A protein surface rich in charged and amide side chains is awkward to bind, because water already satisfies those groups. A binder has to replace the hydrogen bonds it displaces while covering whatever nonpolar surface is available. That was the problem posed by a polar helix and its neighbouring loops and strands on Tim50, a subunit of the mitochondrial inner membrane import translocase from Dictyostelium discoideum.

The target sequence was: PGGKKYTLVIDIDALTEITKTSKYPTLYKRAGLDFFLDHLRKDYEIYLYFNGNIPQNKYEQLQFKIDTNGKYFTGLLYPETGIKERNQFSKKIEMLDRDPSKVIFIDAASPYDHPNVINIGKFKSNSKDKLLIELLPVLESF

The starting binder, an antibody Fv, was: VH: EVQLVESGGGLVQPGGSLRLSCAASGFTFSSYSMNWVRQAPGKGLEWVSYISSSGSYIYYADSVKGRFTISRDNAKNSLSLQMNSLRDEDTAVYYCARETVEFDSYGMDVWGQGTTVTVSS VL: DIQMTQSPSSVSASVGDRVTITCRASQGISSWLAWYQQKPGKAPKFLIYAASSLQSGVPSRFSGSGSGTDFTLTISSLQPEDFATYYCQQANSFPYTFGGGTKVEIK

In silico complex, binder last:
Amino acid sequence: PGGKKYTLVIDIDALTEITKTSKYPTLYKRAGLDFFLDHLRKDYEIYLYFNGNIPQNKYEQLQFKIDTNGKYFTGLLYPETGIKERNQFSKKIEMLDRDPSKVIFIDAASPYDHPNVINIGKFKSNSKDKLLIELLPVLESF
Amino acid sequence: EVQLVESGGGLVQPGGSLRLSCAASGFTFSSYSMNWVRQAPGKGLEWVSYISSSGSYIYYADSVKGRFTISRDNAKNSLSLQMNSLRDEDTAVYYCARETVEFDSYGMDVWGQGTTVTVSS
Amino acid sequence: DIQMTQSPSSVSASVGDRVTITCRASQGISSWLAWYQQKPGKAPKFLIYAASSLQSGVPSRFSGSGSGTDFTLTISSLQPEDFATYYCQQANSFPYTFGGGTKVEIK
Repeated sequence: PGGKKYTLVIDIDALTEITKTSKYPTLYKRAGLDFFLDHLRKDYEIYLYFNGNIPQNKYEQLQFKIDTNGKYFTGLLYPETGIKERNQFSKKIEMLDRDPSKVIFIDAASPYDHPNVINIGKFKSNSKDKLLIELLPVLESF
Repeated sequence: EVQLVESGGGLVQPGGSLRLSCAASGFTFSSYSMNWVRQAPGKGLEWVSYISSSGSYIYYADSVKGRFTISRDNAKNSLSLQMNSLRDEDTAVYYCARETVEFDSYGMDVWGQGTTVTVSS
Repeated sequence: DIQMTQSPSSVSASVGDRVTITCRASQGISSWLAWYQQKPGKAPKFLIYAASSLQSGVPSRFSGSGSGTDFTLTISSLQPEDFATYYCQQANSFPYTFGGGTKVEIK
């Protein structure tokens, strides 16, 4: 809602895994995903980040699978040209037209050298980790 | 059998309009993104437009933006291309093409036979 | 926009020859590249997706390789039905773009 001070940018690979354990690809959600996003949307603008490993023609399908009613995400971020470069996160922060000190990245890959990057690792669907839930108090303390 | 059948091509004068249709059968049309691709006589393939399975995401080639409108009717299993302000360079065979739905499959896996549009004065 | 540069524009070859076609993207496209075969008067036929994966029903003499910007389609032993024009297409981002095509002709 209005008055949000912070922006959260979350790599889709930190939230979900797409596997082919059946005839059709299946999207698995990291434990606590819906609870995490629903709590944070009240105080954060939330952007879903596509890191260049997913072609643009799949974005709509993935967004709807994660946020069926359109209530979590303020928007999407993705490479404009489809180029995967080591500094893509830095370029996307600049494009947001936000105070960089108030943008927090939740990253699935090796962390970029940015003061507000939190790396929780790429989600694997056989994991039972509670990292999203454990991160809530940290993000709610801002 | 999975099929795409285009119709609506013909001869039209520059500045004119034409509406192409593509009838889909043999698969769940509403689950697939769709494309229009054209090929001018003796030339290569040129992508024209894309529409997502729900119709919520639509993209156009720069050469047709503002003149062409892609649409779909999932209840009727039909894809359409409204072409306005036609130019000589729009002369081509127009194909409708189905996008794959597999996350690891990228491309247009089913094509229609094409319908010919000729723009000539 | 991502330009796809395909070479050669044509190749003359005999049945049994190994044919190699290259495709270069103006920007990195990971593995999001498809290959199509088109015979005169017919619609294109989907051959290869994700740079190297063969579509169902495509003979094993066809193979694809590459990632990033440089991609190759190889026909290991050319057959009479393989004389056609081949197109690459990037599927990474809109606008989708095709290479200019490579016509494989009988020598």

Nothing here was measured in an experiment; all structures and outcomes were computed. Binder residues carry H: for the heavy chain or L: for the light chain, and target residues have no prefix. Numbering runs sequentially along each chain. Each variant was built on the template, meaning the best design up to that point. The first template was the starting Fv, which the model could not place on Tim50 with confidence.

The first variant changed H:serine 33 to asparagine in CDR-H1 and H:phenylalanine 103 to tyrosine in CDR-H3. It was just as poor a predicted binder as the start. The new amide and ring hydroxyl offered ways to hydrogen bond, but no reliable binding mode emerged. Despite the tie, this variant became the template.

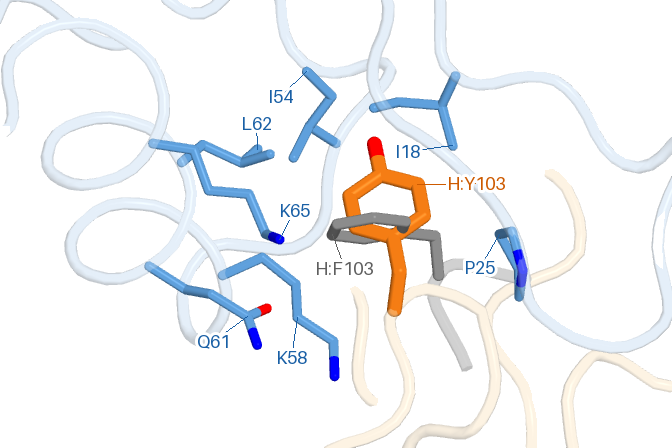
H:phenylalanine 103 to tyrosine, with the old side chain in gray, the new one in orange, and target residues including Ile18, Pro25 and Leu62 in blue. Only one of the repeated predictions is pictured each time, with dashes for its possible hydrogen bonds; the text goes by what most predictions agree on, which may be fewer bonds.

Next, H:asparagine 33 went back to serine, H:serine 54 to arginine in CDR-H2, and H:tyrosine 103 to tryptophan. Predicted binding stayed equally poor. A positive charge and a larger ring left the placement uncertain, and the template was kept.

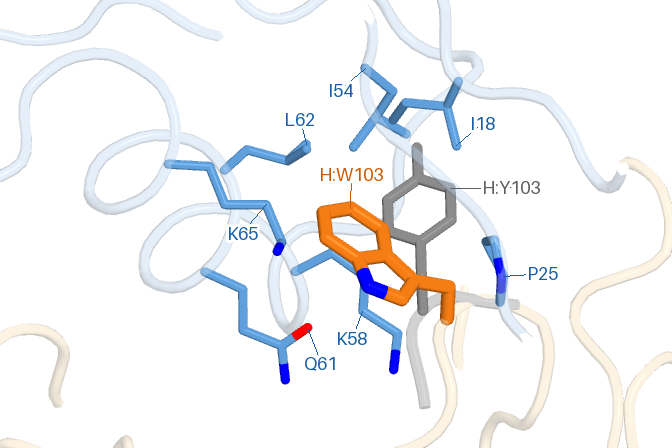
H:tyrosine 103 to tryptophan, shown with Ile18, Pro25, Lys58 and Leu62.

Changing H:serine 31 to aspartate in CDR-H1, with H:asparagine 33 to serine and H:tyrosine 103 to phenylalanine, made no difference to the prediction. This amounted to the starting Fv with an extra negative charge. It gave no dependable contacts to interpret and was set aside.

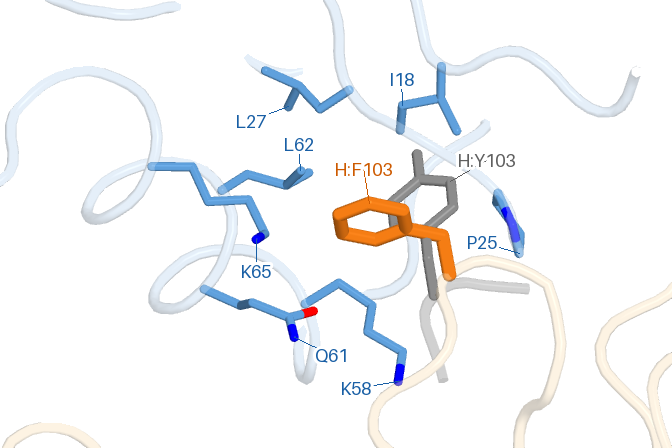
H:tyrosine 103 to phenylalanine, shown with Ile18, Pro25, Leu27 and Leu62.

On its own, H:isoleucine 58 to threonine left the Fv no more likely to bind, by the model. The substitution made a branched CDR-H2 side chain smaller and more polar, but the complex remained ill defined and the template stood.

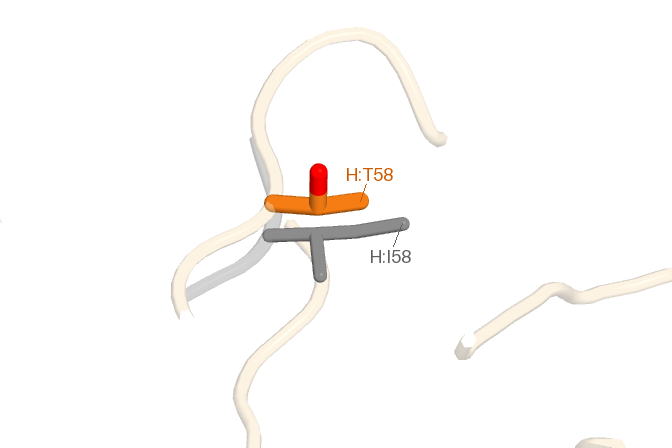
H:isoleucine 58 to threonine, with no target residue near enough to draw.

The following variant paired H:serine 53 to tyrosine in CDR-H2 with L:serine 30 to tyrosine in CDR-L1. The pair was predicted to be advantageous, and the Fv now took up a credible position. H:Tyr53 lay against Glu60 on the helix, while L:Tyr30 rested on Gly52 in the preceding loop. Tyrosine reaches much farther than serine, and its flat ring can cover a glutamate's methylenes or the exposed backbone at a glycine. That added surface probably helped settle the complex, although neither substitution was tested alone. Both entered the template.

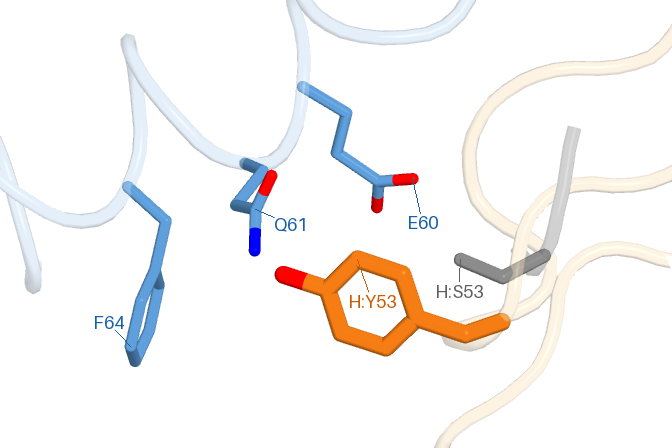
H:serine 53 to tyrosine, shown with Glu60, Gln61 and Phe64.

Then came H:tyrosine 57 to histidine in CDR-H2, H:serine 105 to glutamate in CDR-H3 and L:isoleucine 29 to lysine in CDR-L1. Predicted binding was far weaker, and the model lost its confidence in the placement. In the template, H:Tyr57 had covered Glu60 and Leu76 and hydrogen bonded to Gln63. H:Ser105 had only grazed Lys58, and L:Ile29 had made no lasting contact. An isoleucine at that position commonly supports the loop from within, so a lysine may have disturbed CDR-L1, but any of the three substitutions could have contributed. None was kept.

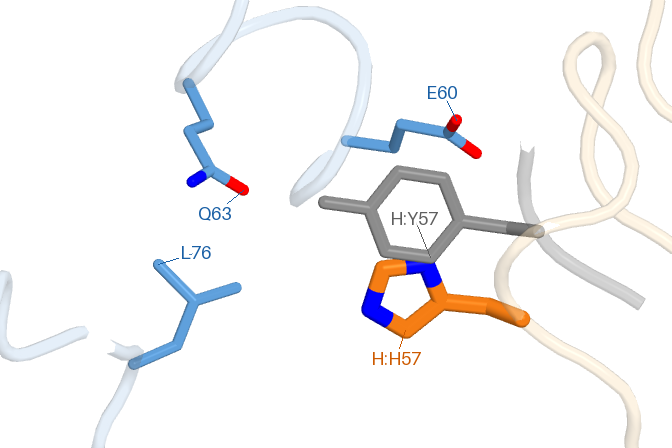
H:tyrosine 57 to histidine, shown with Glu60, Gln63 and Leu76.

H:tyrosine 57 to histidine appeared again, now with H:valine 101 to tyrosine in CDR-H3 and L:phenylalanine 94 to leucine in CDR-L3. This set was predicted to be tolerated, with little net change, although the Fv shifted. H:His57 hydrogen bonded to Glu60, H:Tyr101 lay against Tyr24 and Pro25 where valine had made only glancing contact, and H:Glu99 gained a salt bridge to Lys58. In exchange, L:Leu94 lost the phenylalanine's hold on Gln56 and most of its contact with Asn57, and H:Tyr53 left Glu60. Gains apparently offset losses, and the template stayed. Histidine was thus acceptable in at least one setting, which cast suspicion on the previous variant's charged substitutions.

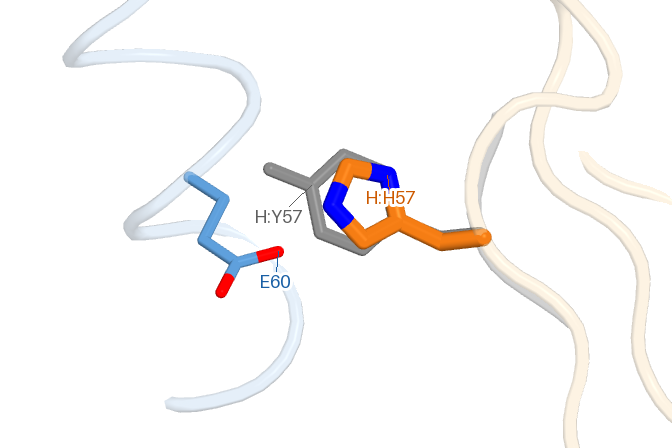
H:tyrosine 57 to histidine beside Glu60, with the old binder overlaid on the new pose.

Combining H:asparagine 33 to serine, H:tyrosine 53 to serine and H:tyrosine 103 to tryptophan gave a poorer predicted binder, with no trustworthy placement. Beforehand, H:Asn33 had brushed Asn57, H:Tyr53 had covered Glu60, and H:Tyr103 had sat on Ile18 and Pro25. Losing the ring over Glu60 was a plausible cause, though it was not isolated. L:Tyr30 was still present and evidently did not suffice here. The variant was dropped.

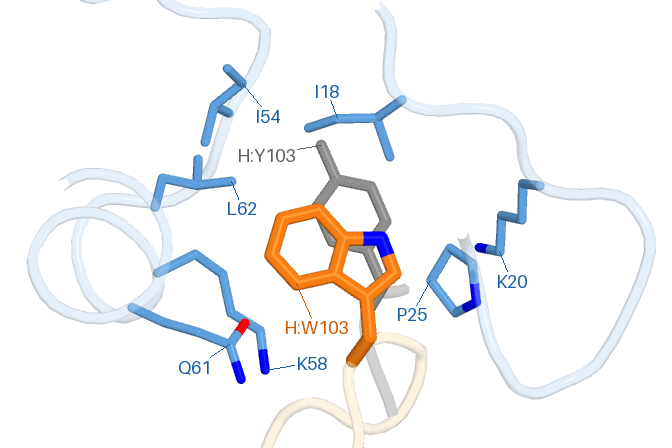
H:tyrosine 103 to tryptophan, shown with Ile18, Lys20, Pro25 and Leu62.

Another variant changed H:isoleucine 58 to threonine, H:tyrosine 103 to phenylalanine, L:leucine 54 to arginine in CDR-L2 and L:serine 93 to arginine in CDR-L3. Predicted binding was stronger. H:Phe103 retained Ile18 and Pro25 and added Lys58 and Leu62, a largely nonpolar patch that may suit a ring without a hydroxyl. Where L:Ser93 had skimmed Gln56 and Thr81, the longer L:Arg93 lay along Gln56 and hydrogen bonded to Tyr59 and the Ile54 backbone. Elsewhere, L:Trp32 gained a bond to the Asn53 backbone, while H:Tyr106 lost its packing against Pro55 and Lys58. Neither H:Thr58 nor L:Arg54 touched the target consistently, so H:Phe103 and L:Arg93 were the likelier contributors. All four were carried into the new template.

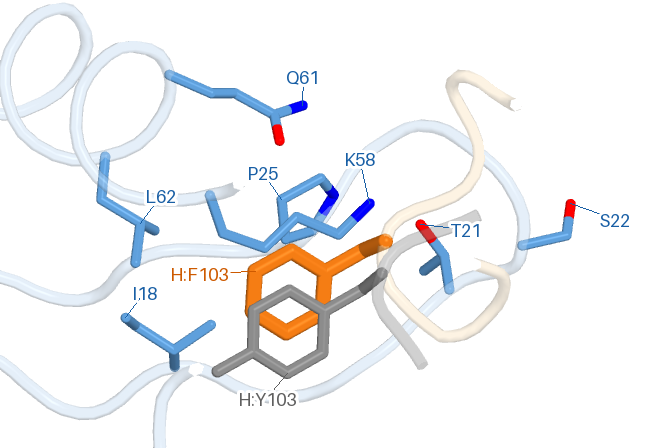
H:tyrosine 103 to phenylalanine, shown with Ile18, Pro25, Lys58 and Leu62.

The single substitution of L:tryptophan 32 to tyrosine in CDR-L1 left predicted binding about level. Like tryptophan, tyrosine covered Pro55 and hydrogen bonded to the Asn53 backbone, and it also packed against Asn53. Either ring, each bearing a hydrogen bond donor, seemed able to do the job. The template retained tryptophan.

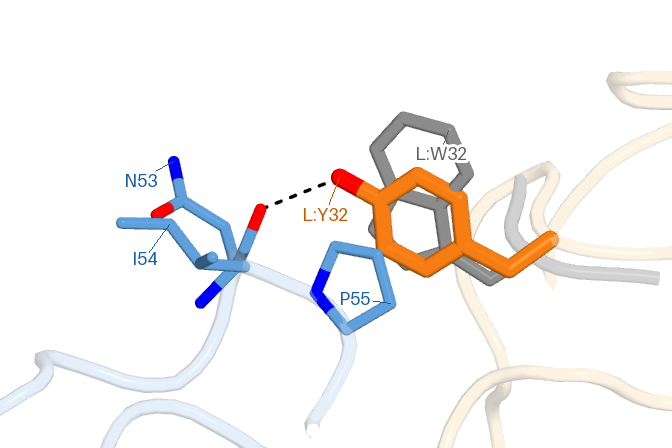
L:tryptophan 32 to tyrosine, shown with Asn53, Ile54 and Pro55.

Changing H:tyrosine 50 to tryptophan in CDR-H2, with H:valine 101 to threonine and H:glutamate 102 to aspartate in CDR-H3, was predicted to be tolerated. H:Trp50 met Asn57 as tyrosine had. H:Asp102 no longer lay against Lys23 but preserved the bond to Lys58, which came from the binder's backbone. H:Thr101 added its own backbone bond to Gln61, while H:Tyr57 lost its bond to Gln63. With no net gain, the template was unchanged.

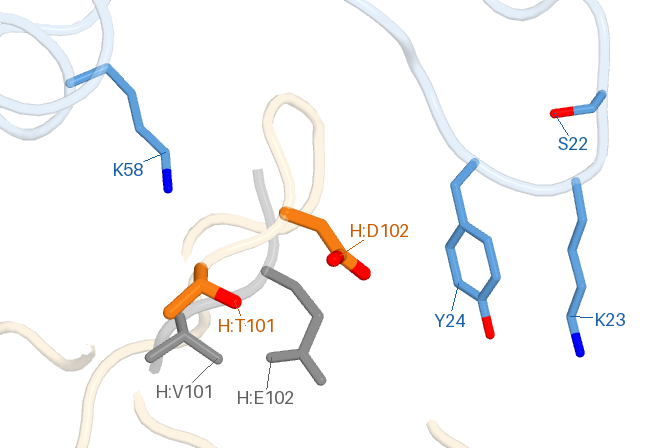
H:glutamate 102 to aspartate and H:valine 101 to threonine, shown with Lys23, Tyr24 and Lys58.

H:tyrosine 50 to tryptophan and H:glutamate 102 to aspartate were next joined by H:phenylalanine 103 to tryptophan. This variant was about as likely to bind as the template, by the model. H:Trp103 occupied the same patch as phenylalanine, and H:Asp102 formed a salt bridge with Lys23. Hydrogen bonds from H:Glu99 to Asn57 and from L:Trp32 to Asn53 disappeared, perhaps cancelling any benefit. The variant was not adopted.

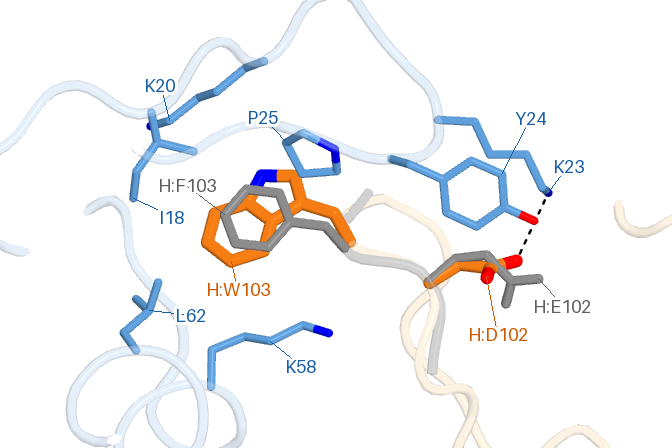
H:phenylalanine 103 to tryptophan and H:glutamate 102 to aspartate, shown with Ile18, Lys23, Pro25 and Lys58.

When H:tyrosine 50 to tryptophan and H:glutamate 102 to aspartate came instead with H:tyrosine 106 to tryptophan in CDR-H3, the set was predicted to be damaging. H:Tyr106 had made only slight contact with Asn57, and H:Trp106 did no more with Lys58. Meanwhile, H:Phe103 lost Leu62, and H:Tyr59 traded its hydrogen bond to Gln56 for one to Tyr78. Since the other two substitutions had been tolerated twice, H:Trp106 was the main suspect, possibly because its bulk nudged the loop. The template stood.

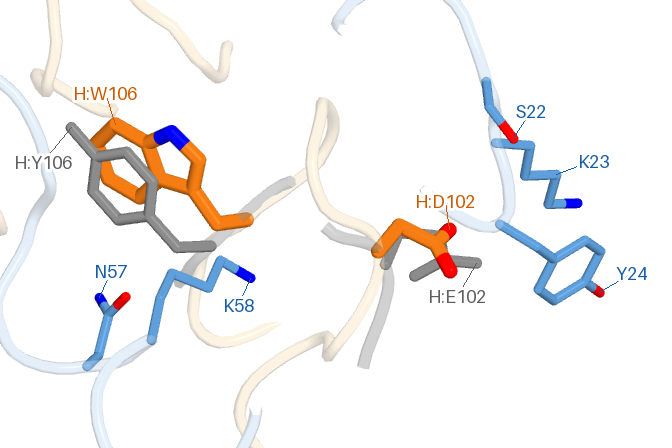
H:glutamate 102 to aspartate and H:tyrosine 106 to tryptophan, shown with Lys23, Asn57 and Lys58.

Pairing H:phenylalanine 103 to tryptophan with L:arginine 54 to leucine produced a comparable predicted binder. H:Trp103 covered the familiar patch, extended to Lys20 and made a main-chain hydrogen bond with Lys23, while H:Asp104 lost its contact with Lys20. L:Leu54 made no steady contact, just like arginine, suggesting that this position mattered little. The larger ring fitted without an evident benefit, and the template was kept.

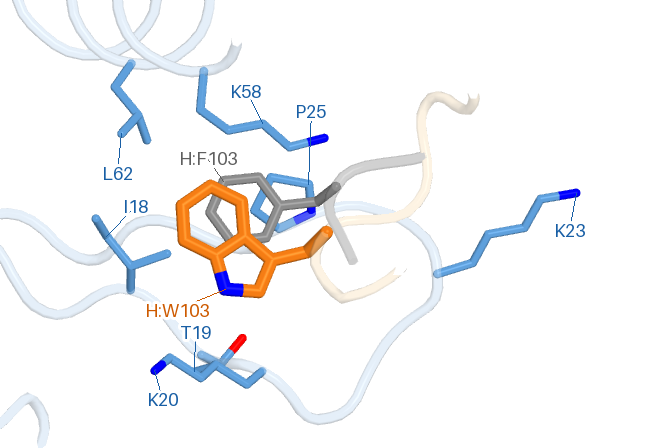
H:phenylalanine 103 to tryptophan, shown with Ile18, Lys20, Lys23, Pro25 and Leu62.

The best design overall was therefore the variant that introduced L:Arg93: VH: EVQLVESGGGLVQPGGSLRLSCAASGFTFSSYNMNWVRQAPGKGLEWVSYISYSGSYTYYADSVKGRFTISRDNAKNSLSLQMNSLRDEDTAVYYCARETVEFDSYGMDVWGQGTTVTVSS VL: DIQMTQSPSSVSASVGDRVTITCRASQGIYSWLAWYQQKPGKAPKFLIYAASSRQSGVPSRFSGSGSGTDFTLTISSLQPEDFATYYCQQANRFPYTFGGGTKVEIK

It differed from the start by H:Asn33, H:Tyr53, H:Thr58, L:Tyr30, L:Arg54 and L:Arg93. It was a far better predicted binder, although confidence in its modelled interface was only moderate.

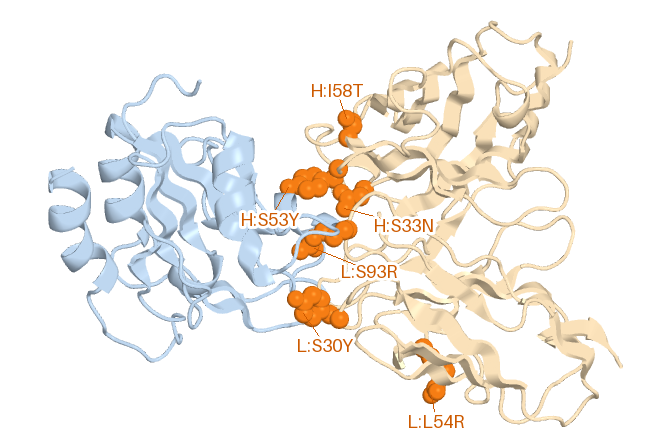
The final complex, with Tim50 in pale blue, the Fv in pale orange, and side chains that differ from the start as orange spheres.

Taken together, the predictions favored aromatic rings spread around a hydrogen-bonded centre. H:Tyr53 on Glu60 and L:Tyr30 on Gly52 arrived together with the first credible complex. The patch formed by Ile18, Pro25, Lys58 and Leu62 suited H:Phe103 or a tryptophan, and Pro55 accepted L:Trp32 or a tyrosine. The polar helix drew matching partners: H:Ser52 and H:Ser54 for Glu60, H:Tyr57 for Gln63, H:Tyr59 for Gln56, and H:Asn33, H:Glu99 and L:Tyr96 for Asn57. Beside them, L:Phe94 covered Gln56 and Asn57, and the long donor side chain of L:Arg93 reached Ile54 and Tyr59.

The warnings were less certain, because each came from combined substitutions. The predictions argued against shrinking H:Tyr53 to serine, enlarging H:Tyr106 to tryptophan, or introducing H:Glu105 and L:Lys29 alongside H:His57. Once the rings and their polar neighbours were in place, variants with still larger rings brought no further predicted gain.